Reworking a minibinder against a cyanobacterial REase AHJR-like domain

The binder covers a mixed surface on the target, a REase AHJR-like domain-containing protein from Cyanobacteriota (the sequence may be a single domain of it). An exposed strand edge offers backbone hydrogen bonds, a hydrophobic patch lies between that strand and the neighboring helices, and arginines and glutamates line the rim.

Target sequence: MTHQENRSPLEHRRLLRLAKEYQEKGFEVILDPSPDDLPPDLAGCSLDLVAVSTDKTIAAEVRSRETLALNGSEDLRHISEKVQMLPGWEFELVITNPRKKSHAHKGQTDD

Starting binder, 74 residues: VDDVIRVLMEFMKGAVENNMVNVSITVVLDDDDDDDDDDDDDDDDDDDDDEELIEMLKRLIKMFKAILRALRAA

This is the structural model for those sequences.
């Protein structure tokens, strides 16, 4: 089962920004890759993003601190171990955290 | 509060134990629109703890990368 609908808004925004950053670096980015987009070793894994270049391929996962605390490290470890076994692949974990809320609704603050 | 640090330390420990060198961890502060209905976001100054947590996470990640590099560079 895919878990795209379980992604928080914060994680989703970071994921889109991460995809844009990789595209600006010249990578071809696949958001929420299907099992057909992945090597067989990764087909059972839920990945947020795959960025492909001529030199390397990056599997990326985005987690908020809240999701990371809920899910623990087990699935991340599982994915990273599989990615490490694939030649030319790298794994990146991006942890997104909300910026501090010093004041009411988005009032500018200089904390 | 420490749950994030604990999870990351467990992940980093596993990566060190398996000599994973193709792993990167990035921590970011995102401008999430906190436009949801926060009725009492004026109450406290607890938001400063989030920045301190992120600084601690950045330090942990830096140390993790140094440890992996030292284990590899033998």
């Amino acid at each position: 089962m895919t878990h795209q609908e379980n992604r928080s808004p914060l994680e989703h925004r970071r994921l889109l920004r991460l995809a844009k950053e990789y595209q600006e670096k010249g990578f071809e980015v696949i958001l929420d890759p299907s099992p057909d987009d992945l090597p067989p070793d990764l087909a059972g894994c839920s990945l947020d993003l795959v960025a492909v270049s001529t030199d390397k391929t990056i599997a990326a996962e985005v987690r908020s601190r809240e999701t990371l605390a809920l899910n623990g490290s087990e699935d991340l470890r599982h994915i990273s171990e599989k990615v490490q076994m694939l030649p030319g692949w790298e794994f990146e974990l991006v942890i997104t955290n909300p910026r501090k809320k010093s004041h009411a609704h988005k009032g500018q603050t200089d904390d | 509060v420490d749950d994030v640090i604990r999870v990351l330390m467990e992940f980093m420990k596993g990566a060190v134990e398996n000599n994973m060198v193709n792993v990167s961890i990035t921590v970011v502060l995102d401008d999430d629109d906190d436009d949801d209905d926060d009725d009492d976001d004026d109450d406290d100054d607890d938001d400063d703890d989030d920045e301190e947590l992120i600084e601690m996470l950045k330090r942990l990640i830096k140390m993790f990368k140094a440890i992996l590099r030292a284990l590899r560079a033998a």

The binder's first helix lies against the target's helices, and its strand pairs with the exposed edge from target F91 to R99. A long run of aspartates then leads into a second helix, which reaches target R65 and N97. All structures and changes in binding described here come from computation, not from experiment. Each mutant is built on and compared with the current lead, meaning the best design so far.

1. The substitutions are M20→A and I54→V. Binder M20, in the loop after the first helix, rests against target S80, E81 and Q84, while I54 in the second helix meets target N97. Predicted affinity is essentially unchanged, so the starting design remains the current lead. Alanine reaches only Q84, and valine still meets N97. The extra reach of the larger side chains apparently adds little here.

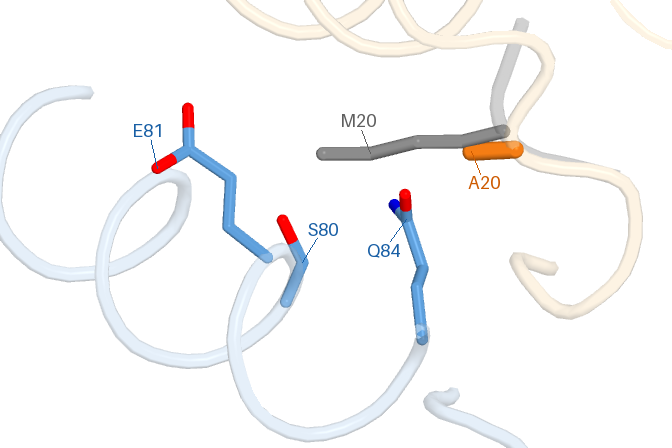
M20→A beside target S80, E81 and Q84, with the old side chain gray, the new one orange and target residues blue. Here and below, any dashes link polar atoms that lie close in one sampled model; the text counts only contacts that most of the models share.

2. D31→A replaces a loop aspartate that forms a salt bridge with target R99, and L53→I alters a second-helix contact with target R65. The pair is predicted to be tolerated, without gain, and is not kept. A31 has no lasting contact and I53 only grazes R65. Binder D30 also loses backbone hydrogen bonds to target N97 and R99, while binder N22 gains a bond to the backbone of target W89, which may partly compensate.

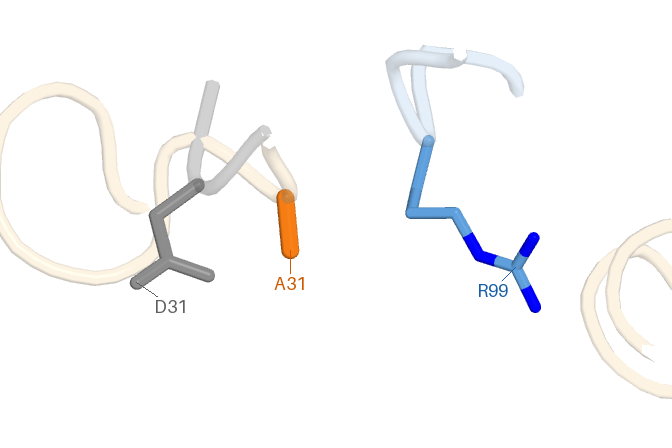
D31→A with target R99.

3. This mutant combines D32→V and D47→K. Loop residue D32 makes a salt bridge with target R13, and D47 in the second helix brushes target K100, K101 and S102. It comes out level in the prediction and is set aside. V32 sits loosely near target L10, R13 and P98, and K47 finds no steady partner. That salt bridge seems dispensable, as solvent-exposed ion pairs often are.

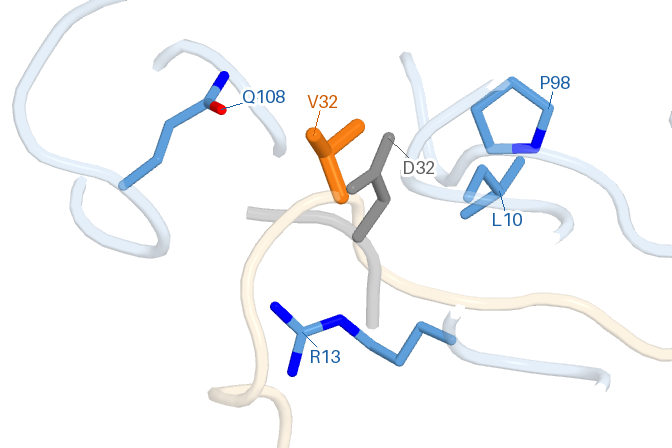
D32→V with target L10, R13, P98 and Q108.

4. N18→G removes a first-helix side chain that hydrogen-bonds to target E81, and M20→Y changes the residue lying across target S80, E81 and Q84. Predicted affinity stays about the same, and the current lead stands. Tyrosine covers the same patch as methionine, suggesting room for a ring, while glycine loses the E81 bond. Elsewhere, binder I25 gains contact with target I95 and binder D30 loses its bridge to target R17, so gains and losses may cancel.

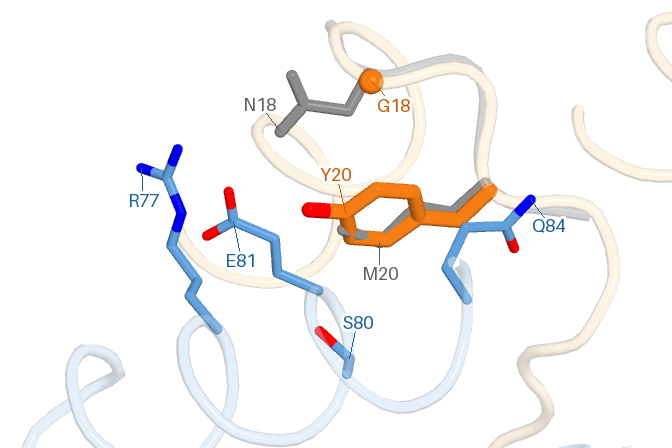
M20→Y and N18→G with target R77, S80, E81 and Q84.

5. Next come E10→L in the first helix and I25→V in the strand. Binder E10 has a backbone hydrogen bond with target R77, and I25 leans on target L93. The mutant is neither a better nor a poorer predicted binder and is dropped. L10 only skims target S73 and R77. V25 retains L93, plausibly because valine, like isoleucine, is a branched hydrophobic residue well suited to strands.

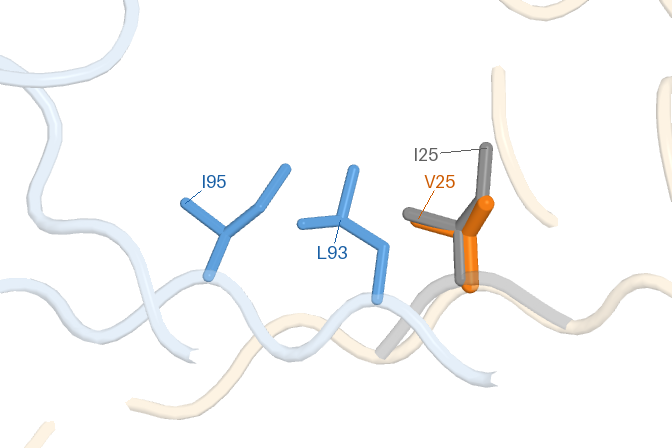
I25→V with target L93 and I95.

6. V1→S changes the binder's N-terminus, which has no steady target contact, and G14→H changes a first-helix glycine that just brushes target R77. Predicted affinity increases, and both substitutions enter the current lead. H14 lies against target R77 and E81 and hydrogen-bonds to E81, whereas S1 remains free. Histidine is the likelier contributor, since it fills space and supplies a polar partner, but neither substitution is tested alone.

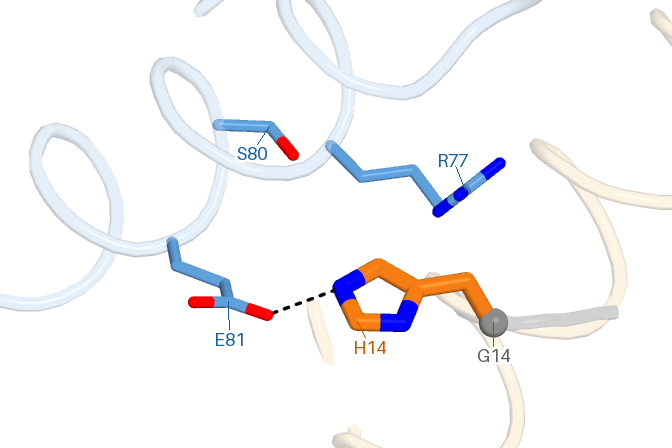
G14→H with target R77, S80 and E81.

7. D3→M acts near the start of the first helix, where the aspartate lightly touches target A69. The prediction shows no real difference, so D3 stays. Methionine makes fuller contact with A69, but an alanine at the edge of the site probably offers too little surface for that to matter.

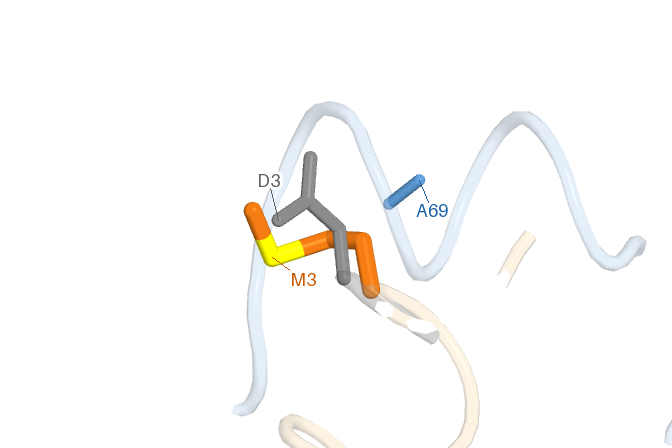
D3→M with target A69.

8. L29→M replaces a strand leucine that sits against target N97. This mutant comes out ahead in the prediction and becomes the current lead. Methionine keeps N97 and also reaches target R99. As the only substitution it earns the credit, probably because its longer, flexible side chain can settle along the nonpolar stem of the arginine.

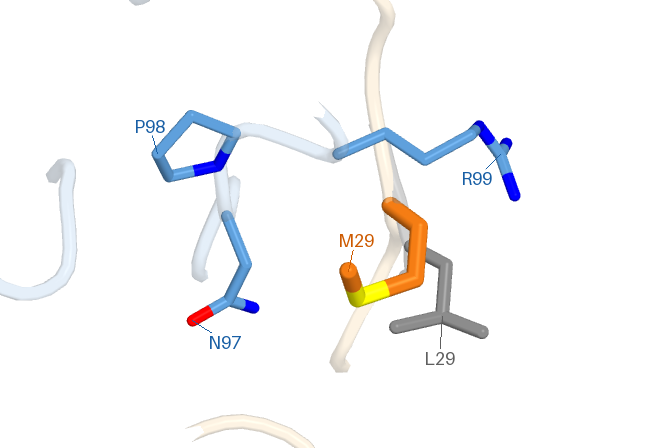
L29→M with target N97, P98 and R99.

9. S24→L alters a strand residue whose backbone hydrogen-bonds to target F91 and L93. Predicted affinity holds steady, and serine is retained. Leucine preserves those bonds and adds contact with target E92, but binder V23 and I25 lose their contacts with target F91 and I95, respectively. Pairing through the backbone may make this side chain relatively unimportant.

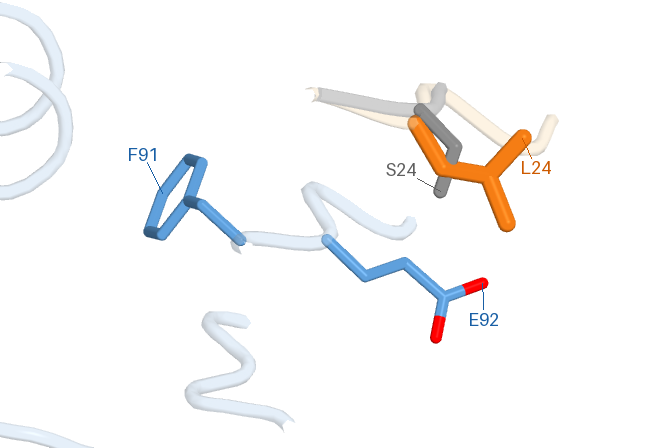
S24→L with target F91 and E92.

10. V4→A is paired with D32→E. In the first helix, V4 nestles against target R65 and L68, while loop residue D32 bridges to target R13 and touches target P98. Predicted affinity decreases, and both are discarded. A4 keeps R65 but loses L68, and E32 keeps P98 while trading the salt bridge for a backbone hydrogen bond with R13. Since mutant 3 gives up that bridge at no evident cost, the lost hydrophobic contact at position 4 is the stronger suspect.

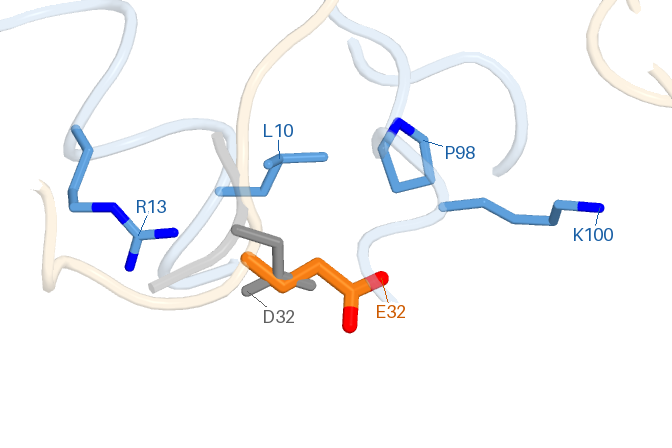
D32→E with target L10, R13, P98 and K100.

11. D42→E lengthens a residue in the acidic loop that has only glancing contact with target K106. The substitution is predicted to be tolerated but brings no advantage, leaving the current lead in place. Glutamate makes no steady contact, consistent with a peripheral position where the same charge on a longer arm changes little.

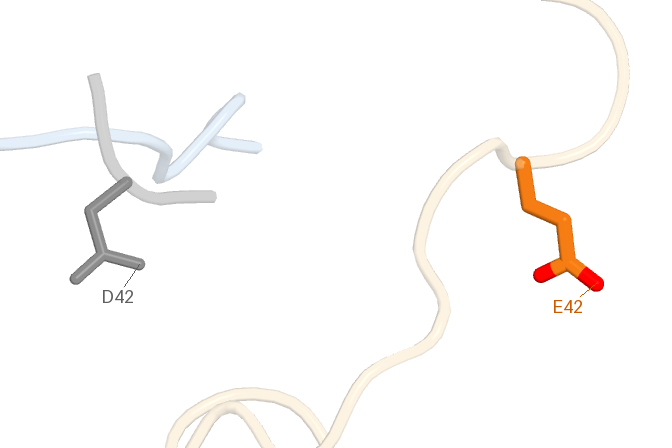
D42→E with the old binder laid onto the new pose and no target residue near enough to draw.

12. T26→Y sits mid-strand, where threonine hydrogen-bonds to target E92 and pairs through its backbone with target L93 and I95. Predicted affinity is similar, so T26 remains. Tyrosine keeps the backbone pairing and rests on E92 without the hydrogen bond, and binder V28 picks up target V94. The added packing may offset the lost polar contact.

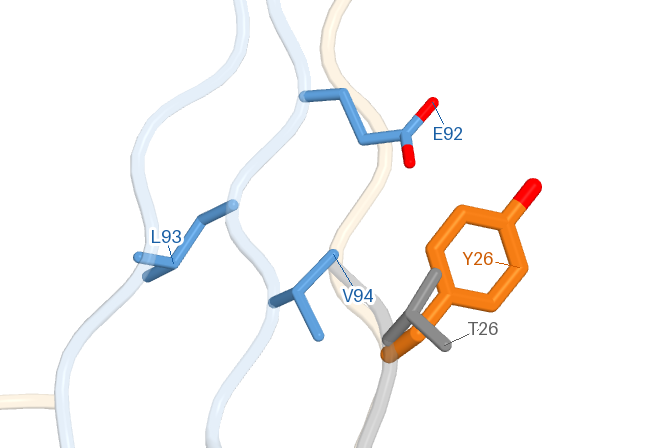
T26→Y with target E92, L93 and V94.

13. M20→R puts a positive charge on the loop residue that covers target S80, E81 and Q84. The result is a poorer predicted binder, and methionine stays. Arginine forms a salt bridge with E81 but leaves S80, and binder H14 loses its hydrogen bond to E81. Alanine and tyrosine are tolerated here in mutants 1 and 4, both without H14, so competition for the glutamate is a more plausible cause than size.

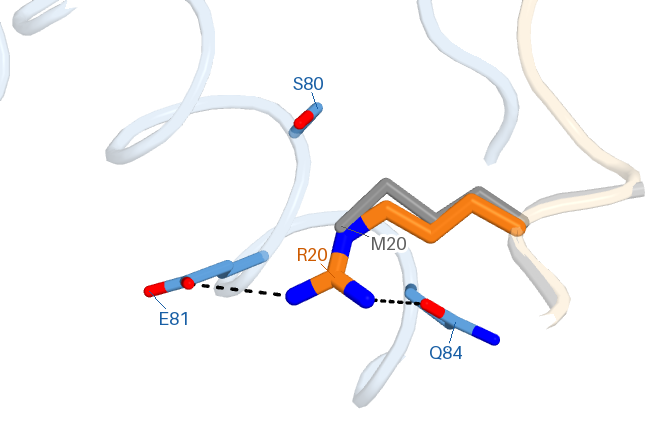
M20→R with target S80, E81 and Q84.

14. This mutant carries V7→L and D42→V. First-helix V7 fits against target L68, G72 and S73, and loop residue D42 grazes target K106. It comes out behind in the prediction and is not kept. L7 loses S73, binder V4 loses target L68, and V42 has no steady contact. Leucine may be too bulky for this close approach to the target, although removing the loop charge could also contribute.

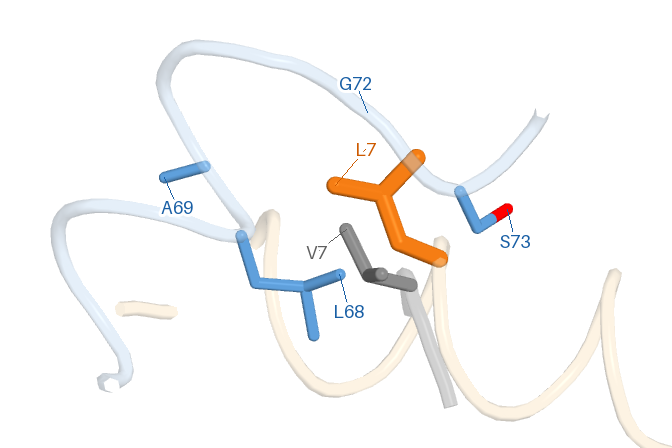
V7→L with target L68, A69, G72 and S73.

15. D35→Y changes a loop residue in faint contact with target K101, and D50→N neutralizes the second-helix aspartate that forms a salt bridge with target R65. Together they are predicted to be damaging, so neither is adopted. Tyrosine settles against target K101 and H103, while N50 loses hold of the target. The missing bridge is a reasonable explanation, but its effect cannot be separated from that of the tyrosine.

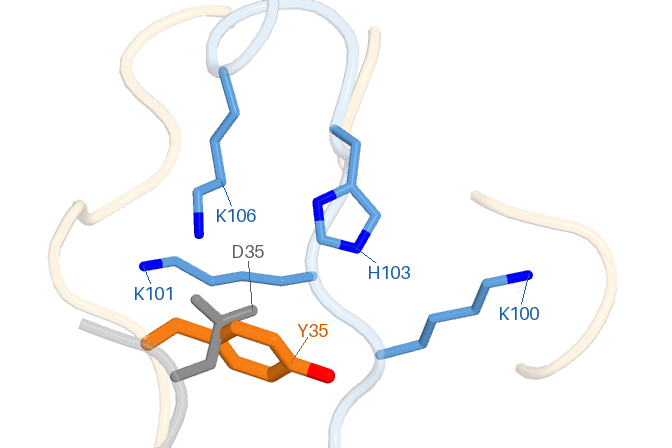
D35→Y with target K100, K101, H103 and K106.

16. T26→M returns to the strand threonine, with its side-chain bond to target E92 and backbone bonds to target L93 and I95. Predicted affinity hardly moves, and the current lead is unchanged. Methionine keeps the pairing and contacts target V94 in place of E92. Taken with the tyrosine result, this suggests that the backbone does most of the work here.

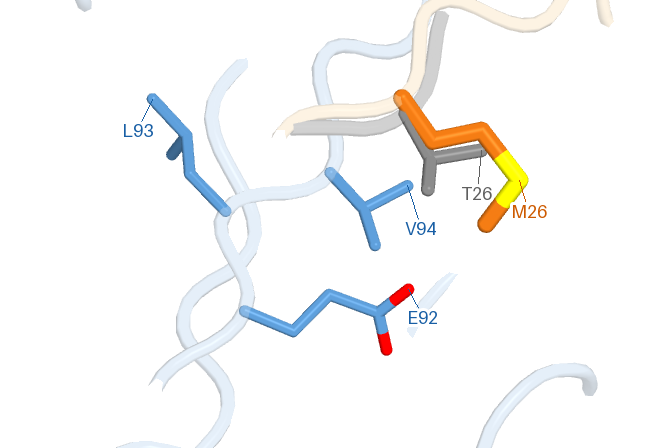
T26→M with target E92, L93 and V94.

17. D3→G removes a first-helix side chain that, in the current lead, rests on target A69. The two designs are about even in the prediction, so aspartate stays. Glycine has only marginal contact with A69. With methionine also neutral here, the position appears to contribute little.

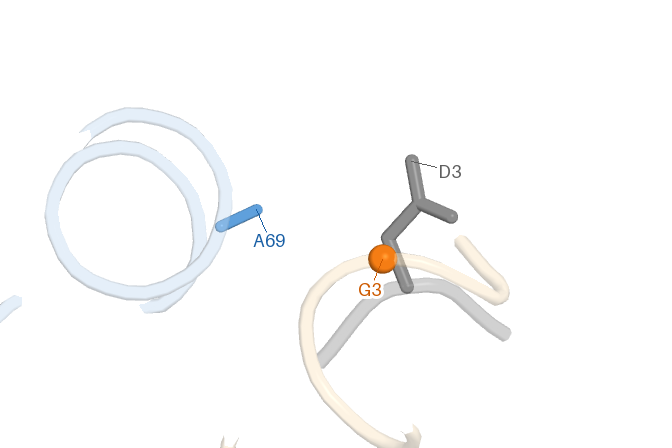
D3→G with target A69.

18. D37→G changes an acidic-loop residue with no steady target contact, and L57→M changes a second-helix residue that skims target N97. Predicted affinity is higher, and both substitutions join the current lead. G37 still has no steady partner, and M57 only brushes target R65 and N97. These contacts do not explain the gain, and neither substitution can be credited alone.

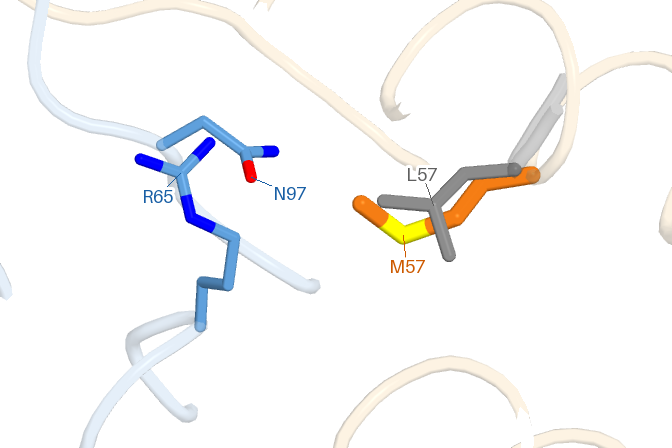
L57→M with target R65 and N97.

The best design overall is mutant 18, which carries V1→S, G14→H, L29→M, D37→G and L57→M. It is a far better predicted binder than the starting design, and its interface is modelled with confidence.

Final sequence: SDDVIRVLMEFMKHAVENNMVNVSITVVMDDDDDDDGDDDDDDDDDDDDDEELIEMMKRLIKMFKAILRALRAA

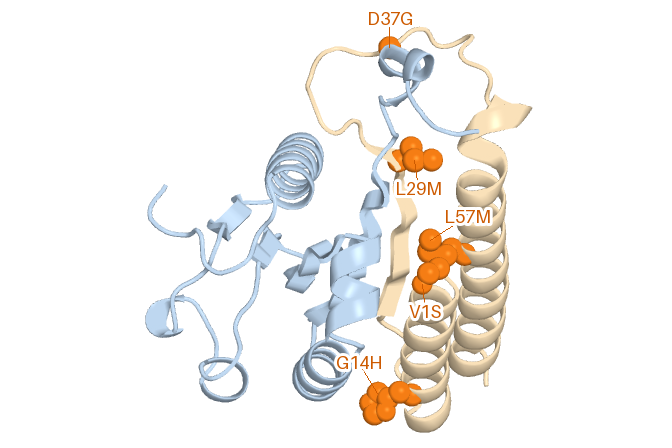
The whole final complex, with the target pale blue, the binder pale orange and side chains that differ from the start as orange spheres.

For this target, the predictions favor a binder strand, here residues 22 to 30, whose backbone pairs with target F91, L93, I95, N97 and R99. Hydrophobic side chains at binder 23, 25, 27 and 28 lie along that edge, while positions 24 and 26 accept larger residues without gain. At binder 29, methionine is preferred to leucine and reaches target R99.

On the binder's first helix, the favored design has valines at 4 and 7 against target L68, and an aromatic F11, never varied here, among target L76, F91 and L93. Histidine at binder 14 bonds to target E81, with an uncharged residue at binder 20 beside it. Acidic residues meet the basic rim: binder D30 pairs with target R14 and R17, and binder D50 with target R65. The bridges from binder 31 and 32 appear more expendable.

The predictions argue against arginine at binder 20 alongside H14. Less firmly, because each comes with a second substitution, they also argue against shrinking binder V4, enlarging V7 or neutralizing D50. Extra contact at the periphery, as at binder 3, is not enough by itself to raise predicted affinity.